# Designing a minibinder for a Cuscuta ubiquitin-like protease domain

The target is a ubiquitin-like protease family profile domain-containing protein from Cuscuta subgen. Cuscuta.

Target sequence: MTLIPYNTGNHWVLVAIDMAAETIYYLDSLGGIPSKDLEEIMNQGVTINHAQKSKKRLNLKWVRVMCPKQTGGVECGCFVMKYMKDIVSDVNRLK

Starting binder: QKLLYNFIKFLRERKGASGGGAFAVLDAQSPSAKRLMAKIDRLLDEYEKAKSLPDKERERKFRDLNRRDHDALIDYQREILQ

In silico complex, binder last:
């Protein structure tokens, strides 16, 4: 499992990558969807890393995770930090 | 481990295409990740204590904590990319 905190300039989100499951989990404390730029970068990175390890076809999917949402305007860093701590403690929390 | 390093190198080479967002990569099993988790525990404790502050002071503290969160993630990124 690879955890990638990502900042869009004004907002922190968390991307969690499970290469064994070929799944990218997206956690956004504001409930948004991943931007096209973010999807492109992550898809390209995962595809390149997969190609270095395997000749088999990659069936990558994105999952928006049900996670606690912020009610204030300045709390996104706290939520991302909490998501990461929870996932490090128990990766099944994504399911 | 080798997969994580290759992925980090790819993301760094693409840094200009992302529009200037900052990022860090966390390998949950590494010693560097455990050190980051300890910093996170302290920051989350400060968030909990700050929730009871008056609104203006609370917002000011949350902005400070968000910046410290960012700095901790950047420091982690620097550690794993050396």
């Amino acid at each position: 499992m690879t955890l990638i905190p990502y900042n869009t300039g004004n907002h922190w989100v968390l991307v969690a990558i499970d290469m064994a499951a070929e799944t990218i989990y997206y956690l956004d404390s504001l409930g948004g969807i991943p931007s096209k730029d973010l999807e492109e970068i992550m898809n390209q990175g995962v595809t390149i890393n997969h190609a270095q390890k395997s000749k088999k076809r990659l069936n990558l999917k994105w999952v928006r995770v049900m996670c606690p949402k912020q009610t204030g305007g300045v709390e996104c860093g706290c939520f991302v930090m909490k998501y990461m701590k929870d996932i490090v403690s128990d990766v099944n929390r994504l399911k | 481990q080798k997969l994580l390093y290759n992925f980090i190198k790819f993301l760094r080479e693409r840094k200009g295409a992302s529009g200037g967002g900052a990022f860090a990569v966390l390998d949950a099993q590494s010693p560097s990740a455990k050190r980051l988790m300890a910093k996170i525990d302290r920051l989350l404790d400060e968030y909990e204590k700050a929730k009871s502050l008056p609104d203006k002071e609370r917002e000011r503290k949350f902005r400070d904590l968000n910046r410290r969160d960012h700095d901790a993630l950047i420091d982690y990124q620097r550690e794993i990319l050396q």

The structures and binding outcomes here are all computed, with no measured affinities behind them.

## The binder's helices

What does L3->Q + N66->W do to the starting binder, whose L3 rests on target K53 and whose N66 hydrogen-bonds to the backbone of target V74 and G77?

Predicted affinity is lower, so the starting design remains the current lead. The complex cannot be modelled reliably. Tryptophan may fit poorly where asparagine bonded, but either swap could be responsible.

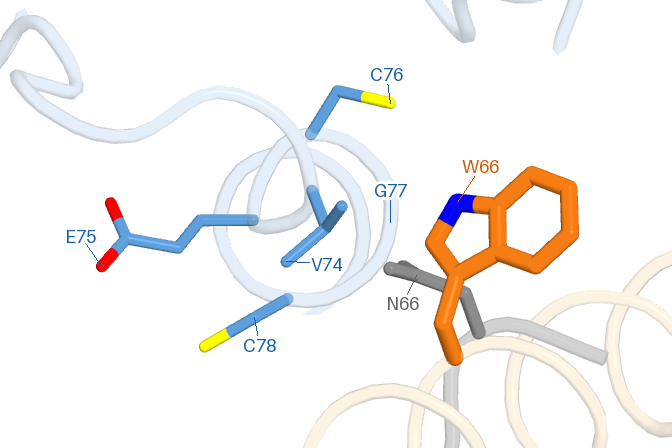
N66->W beside target V74 and G77, with the old side chain gray, the new one orange and target residues blue. Throughout, dashed lines are the polar contacts of just the one model drawn; a bond that most other predictions lack is treated as absent in the text.

How does L44->V + L73->N fare, given that binder L44 touches target M81 and K82, and binder L73 touches target P5, W12 and M81?

This candidate underperforms in silico and is dropped. No dependable binding mode emerges, perhaps because polar asparagine suits that hydrophobic patch poorly.

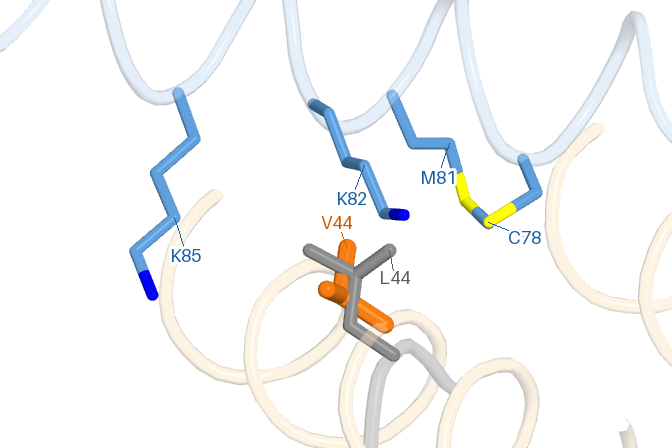
L44->V near target M81 and K82.

And L44->V alone, at the same spot against target M81 and K82?

It is predicted to be helpful and becomes the current lead. Valine keeps both contacts, while binder L26 and I40 now reach target M84. A shorter side chain may let its neighbors settle differently. The previous loss therefore probably comes from L73->N.

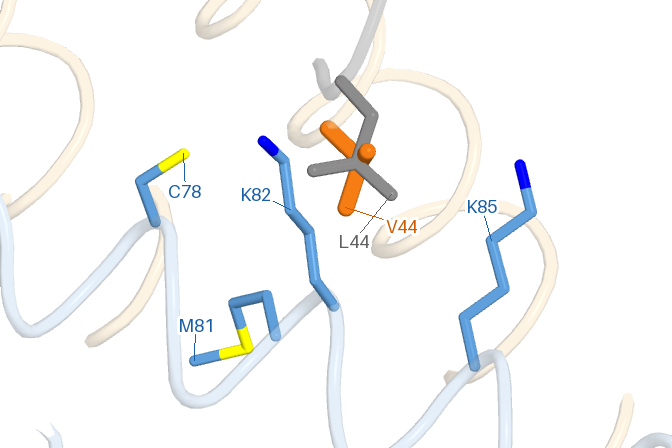
L44->V with target C78, M81, K82 and K85.

## The first helix, loop and strand

What follows from F10->Y + F23->Q, where binder F10 lies against target I41, Q44, G45 and I48, and binder F23 against target Y6?

Predicted affinity is much lower, and the current lead stands. The binder's placement becomes uncertain. Both swaps add polarity to nonpolar contacts, a plausible cost that cannot be divided between them.

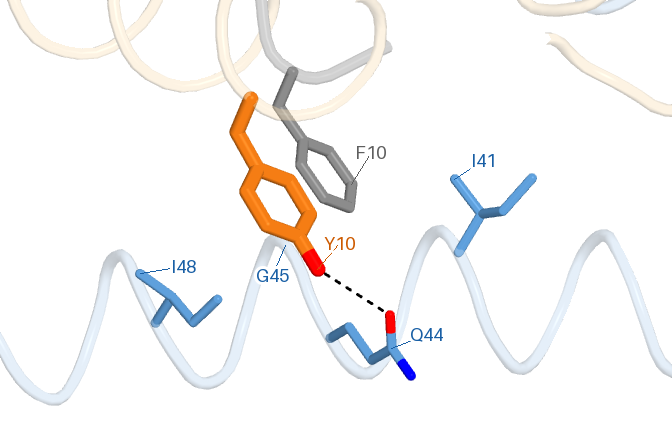
F10->Y near target I41, Q44, G45 and I48.

What about F7->L + L26->I? Binder F7 contacts target I4, I17, G45 and V46, while binder L26 pairs with the backbone of target L3 and touches target L3, P5 and M84.

The predicted effect is strongly positive, making this the current lead. L7 sits against target I48 and N49, and I26 keeps the pairing and the contacts with target L3 and P5. Binder K15 gains a salt bridge to target D37, and binder A28 a backbone bond to target M1. Leucine may reseat the helix, and beta-branched isoleucine may steady the strand, but their shares are unknown.

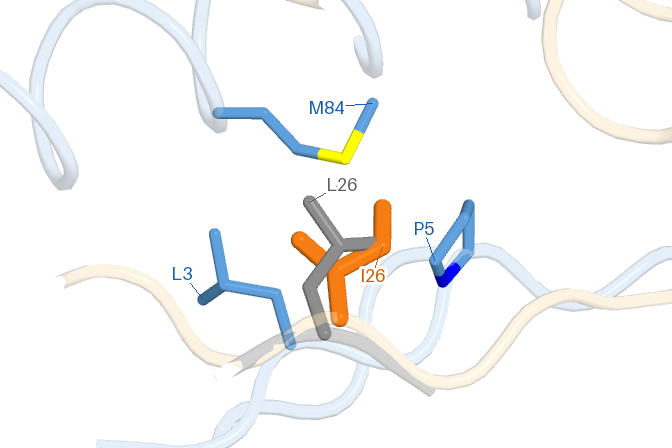
L26->I beside target L3, P5 and M84.

Binder R12 hydrogen-bonds to target Y6 and touches target Y6 and I41, while binder F23 covers target I4 and Y6. What does R12->A + F23->M bring?

It underperforms badly in silico and is discarded. Neither new residue reaches target Y6. The backbone bonds from binder A22 and A24 to target N7 and P5 vanish, as does binder K15's salt bridge. Packing around target Y6 may hold this stretch in place.

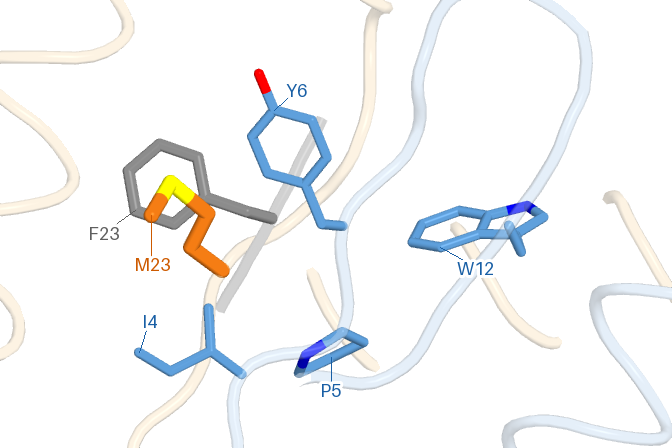
F23->M near target I4, P5 and Y6.

What happens with R12->L, at that same contact with target Y6 and I41?

The swap is predicted to be harmless but no gain, so it is not adopted. Leucine touches both residues without the hydrogen bond, and binder G21 gains a backbone bond to target N7. Nonpolar bulk seems sufficient here.

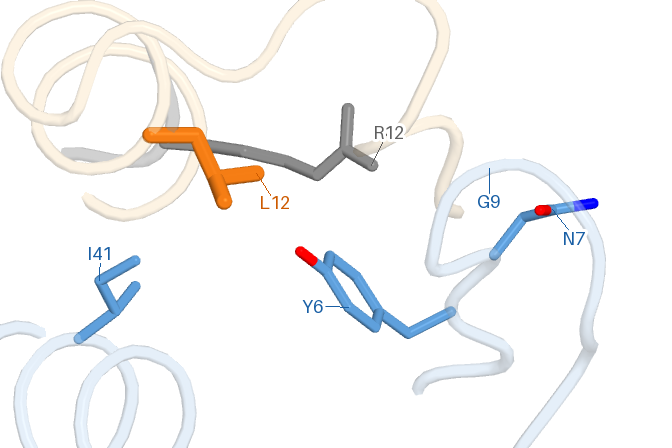
R12->L beside target Y6 and I41.

How about Q1->T + A28->W, when binder Q1 has no lasting target contact, and binder A28 bonds to the backbone of target M1 and touches target M1 and L3?

Predicted affinity is far lower, leaving the current lead in place. T1 stays free. W28 reaches target L3, M84 and V88 but loses the backbone bond, so its bulk may displace the end of the strand.

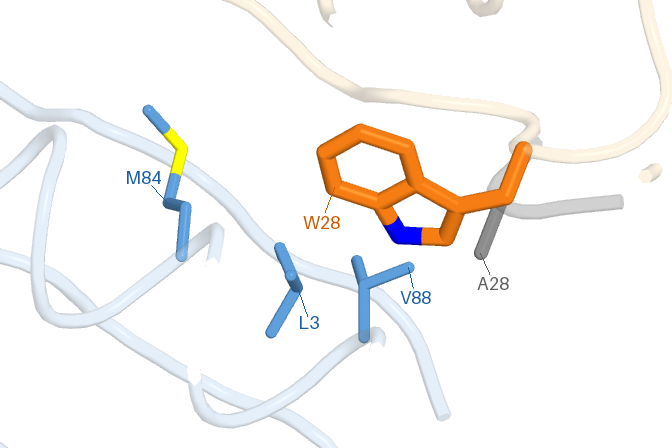
A28->W near target L3, M84 and V88, with the old binder laid onto the new pose.

What does I26->M do where the binder's strand pairs with target L3 and leans on target L3 and P5?

It is predicted to be very harmful and is rejected. No trustworthy complex results. Flexible, unbranched methionine probably braces the strand less well than isoleucine.

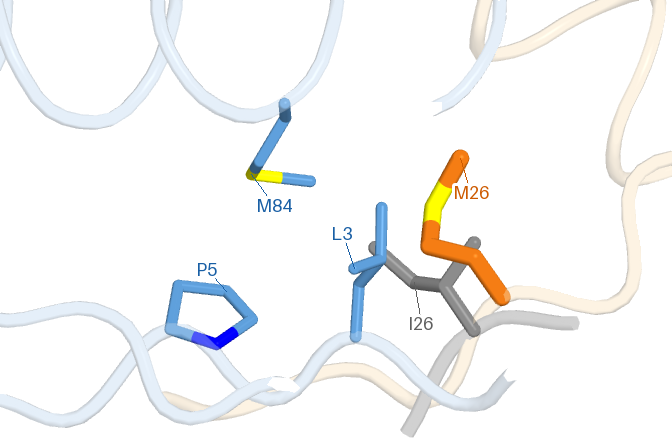
I26->M beside target L3, P5 and M84.

## The third helix and the loops

What comes of R12->L + D69->F? Binder R12 meets target Y6 and I41, and binder D69 touches target M81 and hydrogen-bonds to the backbone of target C78.

The candidate outperforms the current lead in silico and replaces it, carrying both swaps forward. L12 keeps the packing, while F69 nestles among target P5, W12, G77, V80, M81 and M84. Since R12->L alone makes little difference, the gain likely comes from the ring filling this hydrophobic pocket.

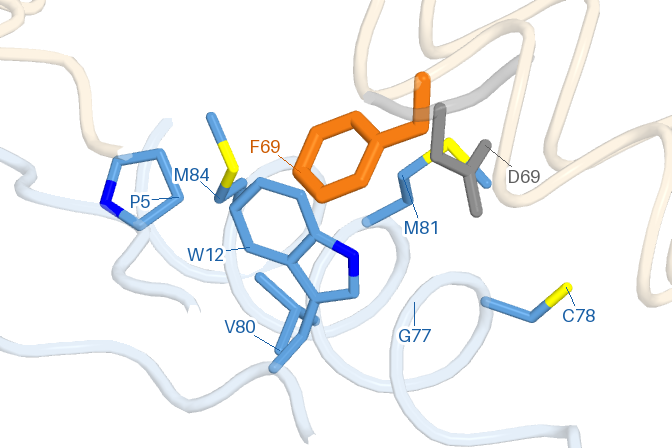
D69->F among target P5, W12, V80, M81 and M84.

How does A28->V + F62->H turn out, with binder A28 bonded to the backbone of target M1 and binder F62 resting on target V74 and E75?

Predicted affinity is about level, so the current lead stays. V28 keeps the bond and adds contacts with target M1, L3 and V88, while H62 touches what phenylalanine did. Both sites seem to accept modest changes, unless the effects cancel.

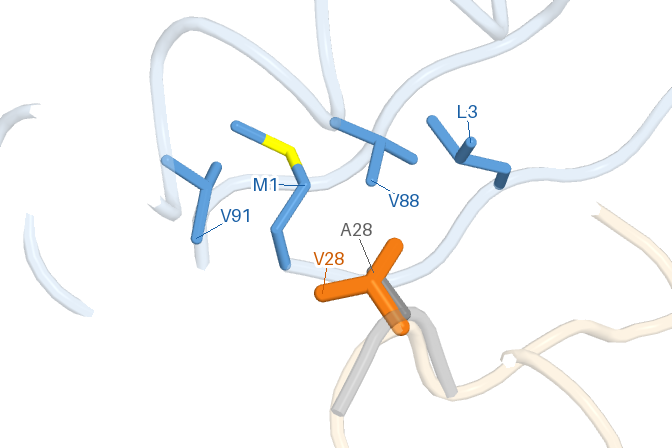
A28->V near target M1, L3 and V88.

Binder L3 now lies on target N49 and Q52, and binder F23 on target I4 and Y6. What is the result of L3->I + F23->T?

The predicted effect is negative, and neither swap is kept. I3 only grazes its partners, T23 merely brushes target P5, and binder A22 loses its backbone bond to target N7. Every candidate replacing F23 has underperformed, which suggests that its ring matters, although it never changes alone.

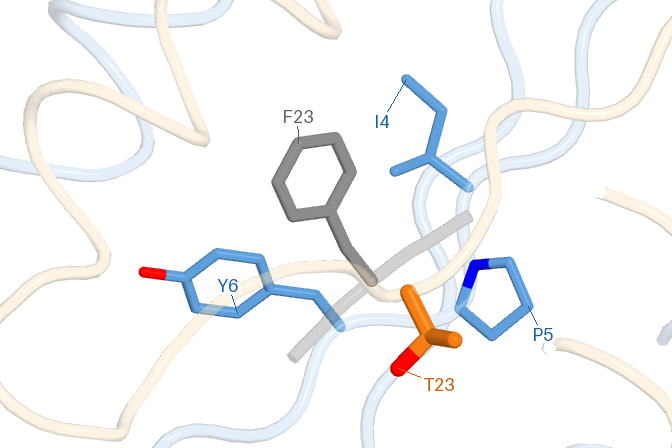
F23->T near target I4, P5 and Y6.

What about L12->P + F69->E, with binder L12 against target Y6 and I41, and binder F69 in the pocket around target W12 and M81?

The pair is predicted to be harmful and is set aside. P12 loses steady contact, and E69 retains target W12, G77 and M81 but not P5, V80 or M84. Proline may distort the helix, and a charge probably suits the pocket poorly.

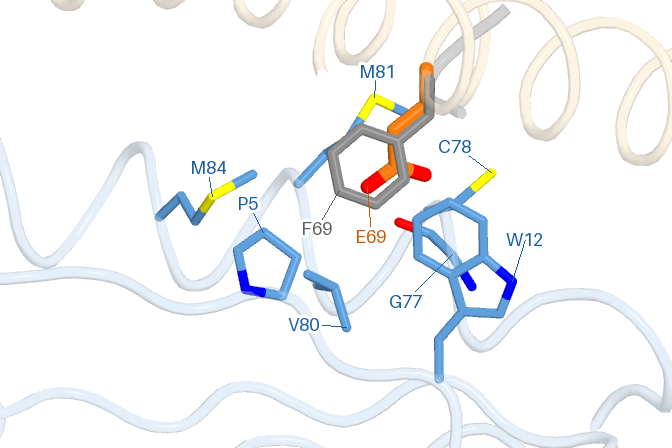
F69->E among target P5, W12, V80, M81 and M84.

## The strand and the rim of the interface

How does I26->D + E48->T fare, given binder I26's strand contacts with target L3 and P5, and binder E48's salt bridge to target K82?

Predicted affinity is sharply lower, and the current lead holds. Neither new residue stays in touch with the target. Aspartate is charged and a poor strand former, which likely matters, though the lost salt bridge may contribute.

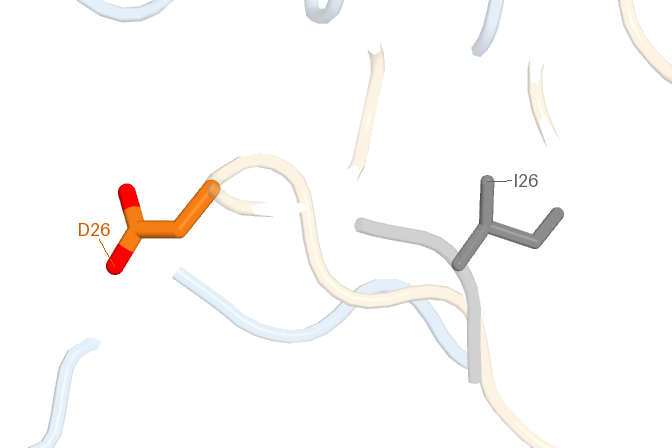
I26->D with the old binder laid onto the new pose and no target residue close enough to draw.

What does G19->H + E59->Y change, when binder G19 just skims target G9 and binder E59 touches target V74?

The predicted effect is neutral, so the swaps are left behind. H19 lightly brushes target Y6, N7 and T8, and Y59 still meets target V74. These peripheral sites seem to gain little from rings.

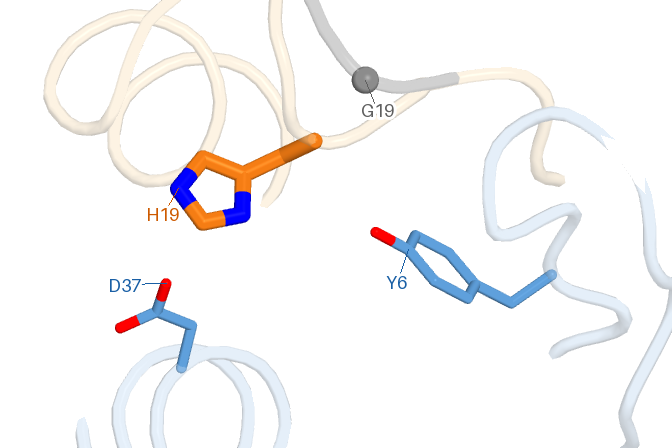
G19->H near target Y6 and D37.

And L3->V, where the binder's leucine meets target N49 and Q52?

It performs much like the current lead in silico and is not retained. Valine hardly reaches either residue, so this contact appears dispensable. That points toward F23->T as the cause of the L3->I + F23->T loss.

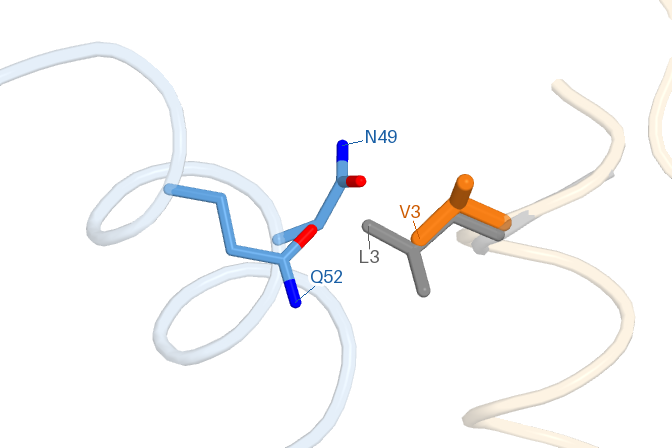
L3->V beside target N49 and Q52.

What happens when V44->D puts a charge where the binder touches target M81 and K82?

Predicted affinity barely moves, and valine stays. Aspartate forms salt bridges with target K82 and K85, and binder K51 no longer sits near the like charge of target K82. These gains may simply offset the lost packing.

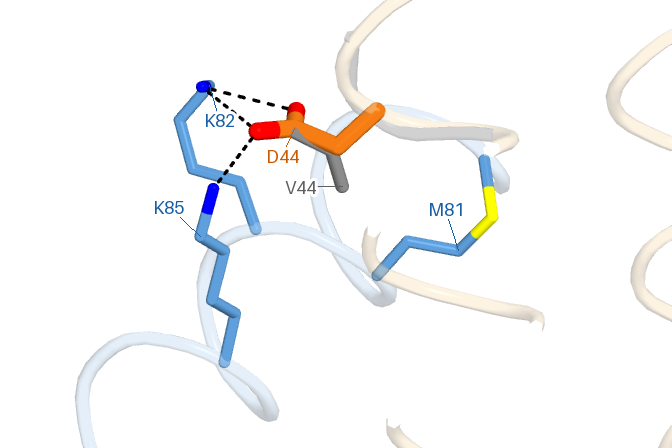
V44->D near target M81, K82 and K85.

How does R63->L affect the binder's contact with target V74?

It is predicted to be harmless, without improving on the current lead. Leucine touches target V74 as arginine did, suggesting that this contact needs no charge.

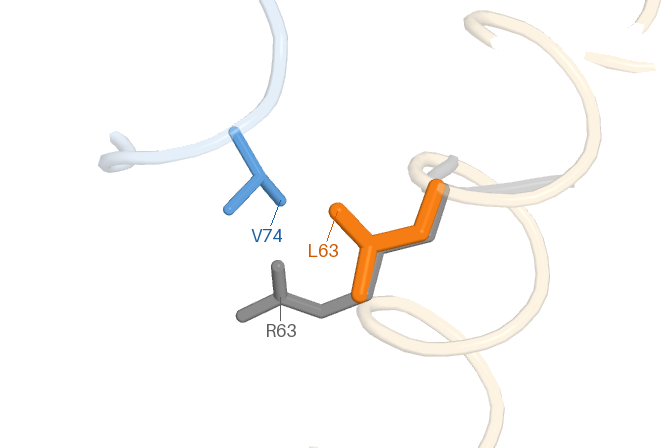
R63->L beside target V74.

## The whole interface

The best design combines F7->L + R12->L + L26->I + L44->V + D69->F. Its predicted affinity is far higher than the starting binder's, and its interface is modelled with confidence.

Final binder: QKLLYNLIKFLLERKGASGGGAFAVIDAQSPSAKRLMAKIDRLVDEYEKAKSLPDKERERKFRDLNRRFHDALIDYQREILQ

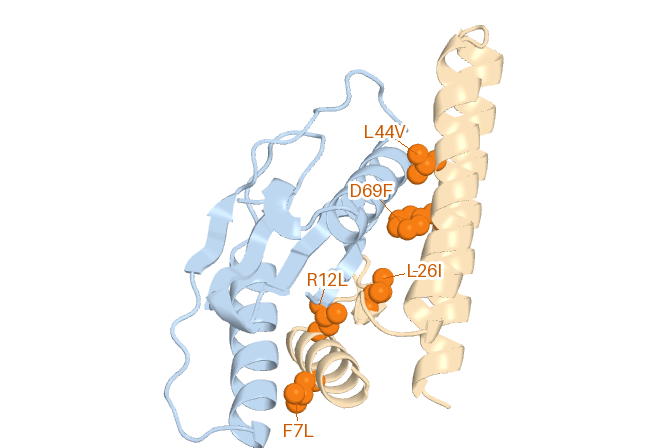
The final complex, with the target pale blue, the binder pale orange and side chains that differ from the start as orange spheres.

What does this target want from a binder?

The predictions favor backbone pairing between binder residues 21 to 28 and target M1, L3, P5 and N7. Beta-branched I26 supports that pairing, apparently helped by aromatic F23 over target I4 and Y6 and a small residue at binder position 28.

They also favor hydrophobic side chains in the pocket around target P5, W12 and M81, notably binder F69 and probably L73. Along the first helix, binder L7 meets target I48 and N49, leucine or arginine at position 12 covers target Y6, and binder K15 pairs with target D37 and E40. Binder position 44 does well with short valine or aspartate, while positions 3 and 63 tolerate the changes tried alone.

The clearest swap to avoid is methionine at binder position 26. On the weaker evidence of paired swaps, the predictions also disfavor aspartate at 26, replacing F23, alanine or proline at 12, tryptophan at 28 or 66, and polar residues at 69 or 73.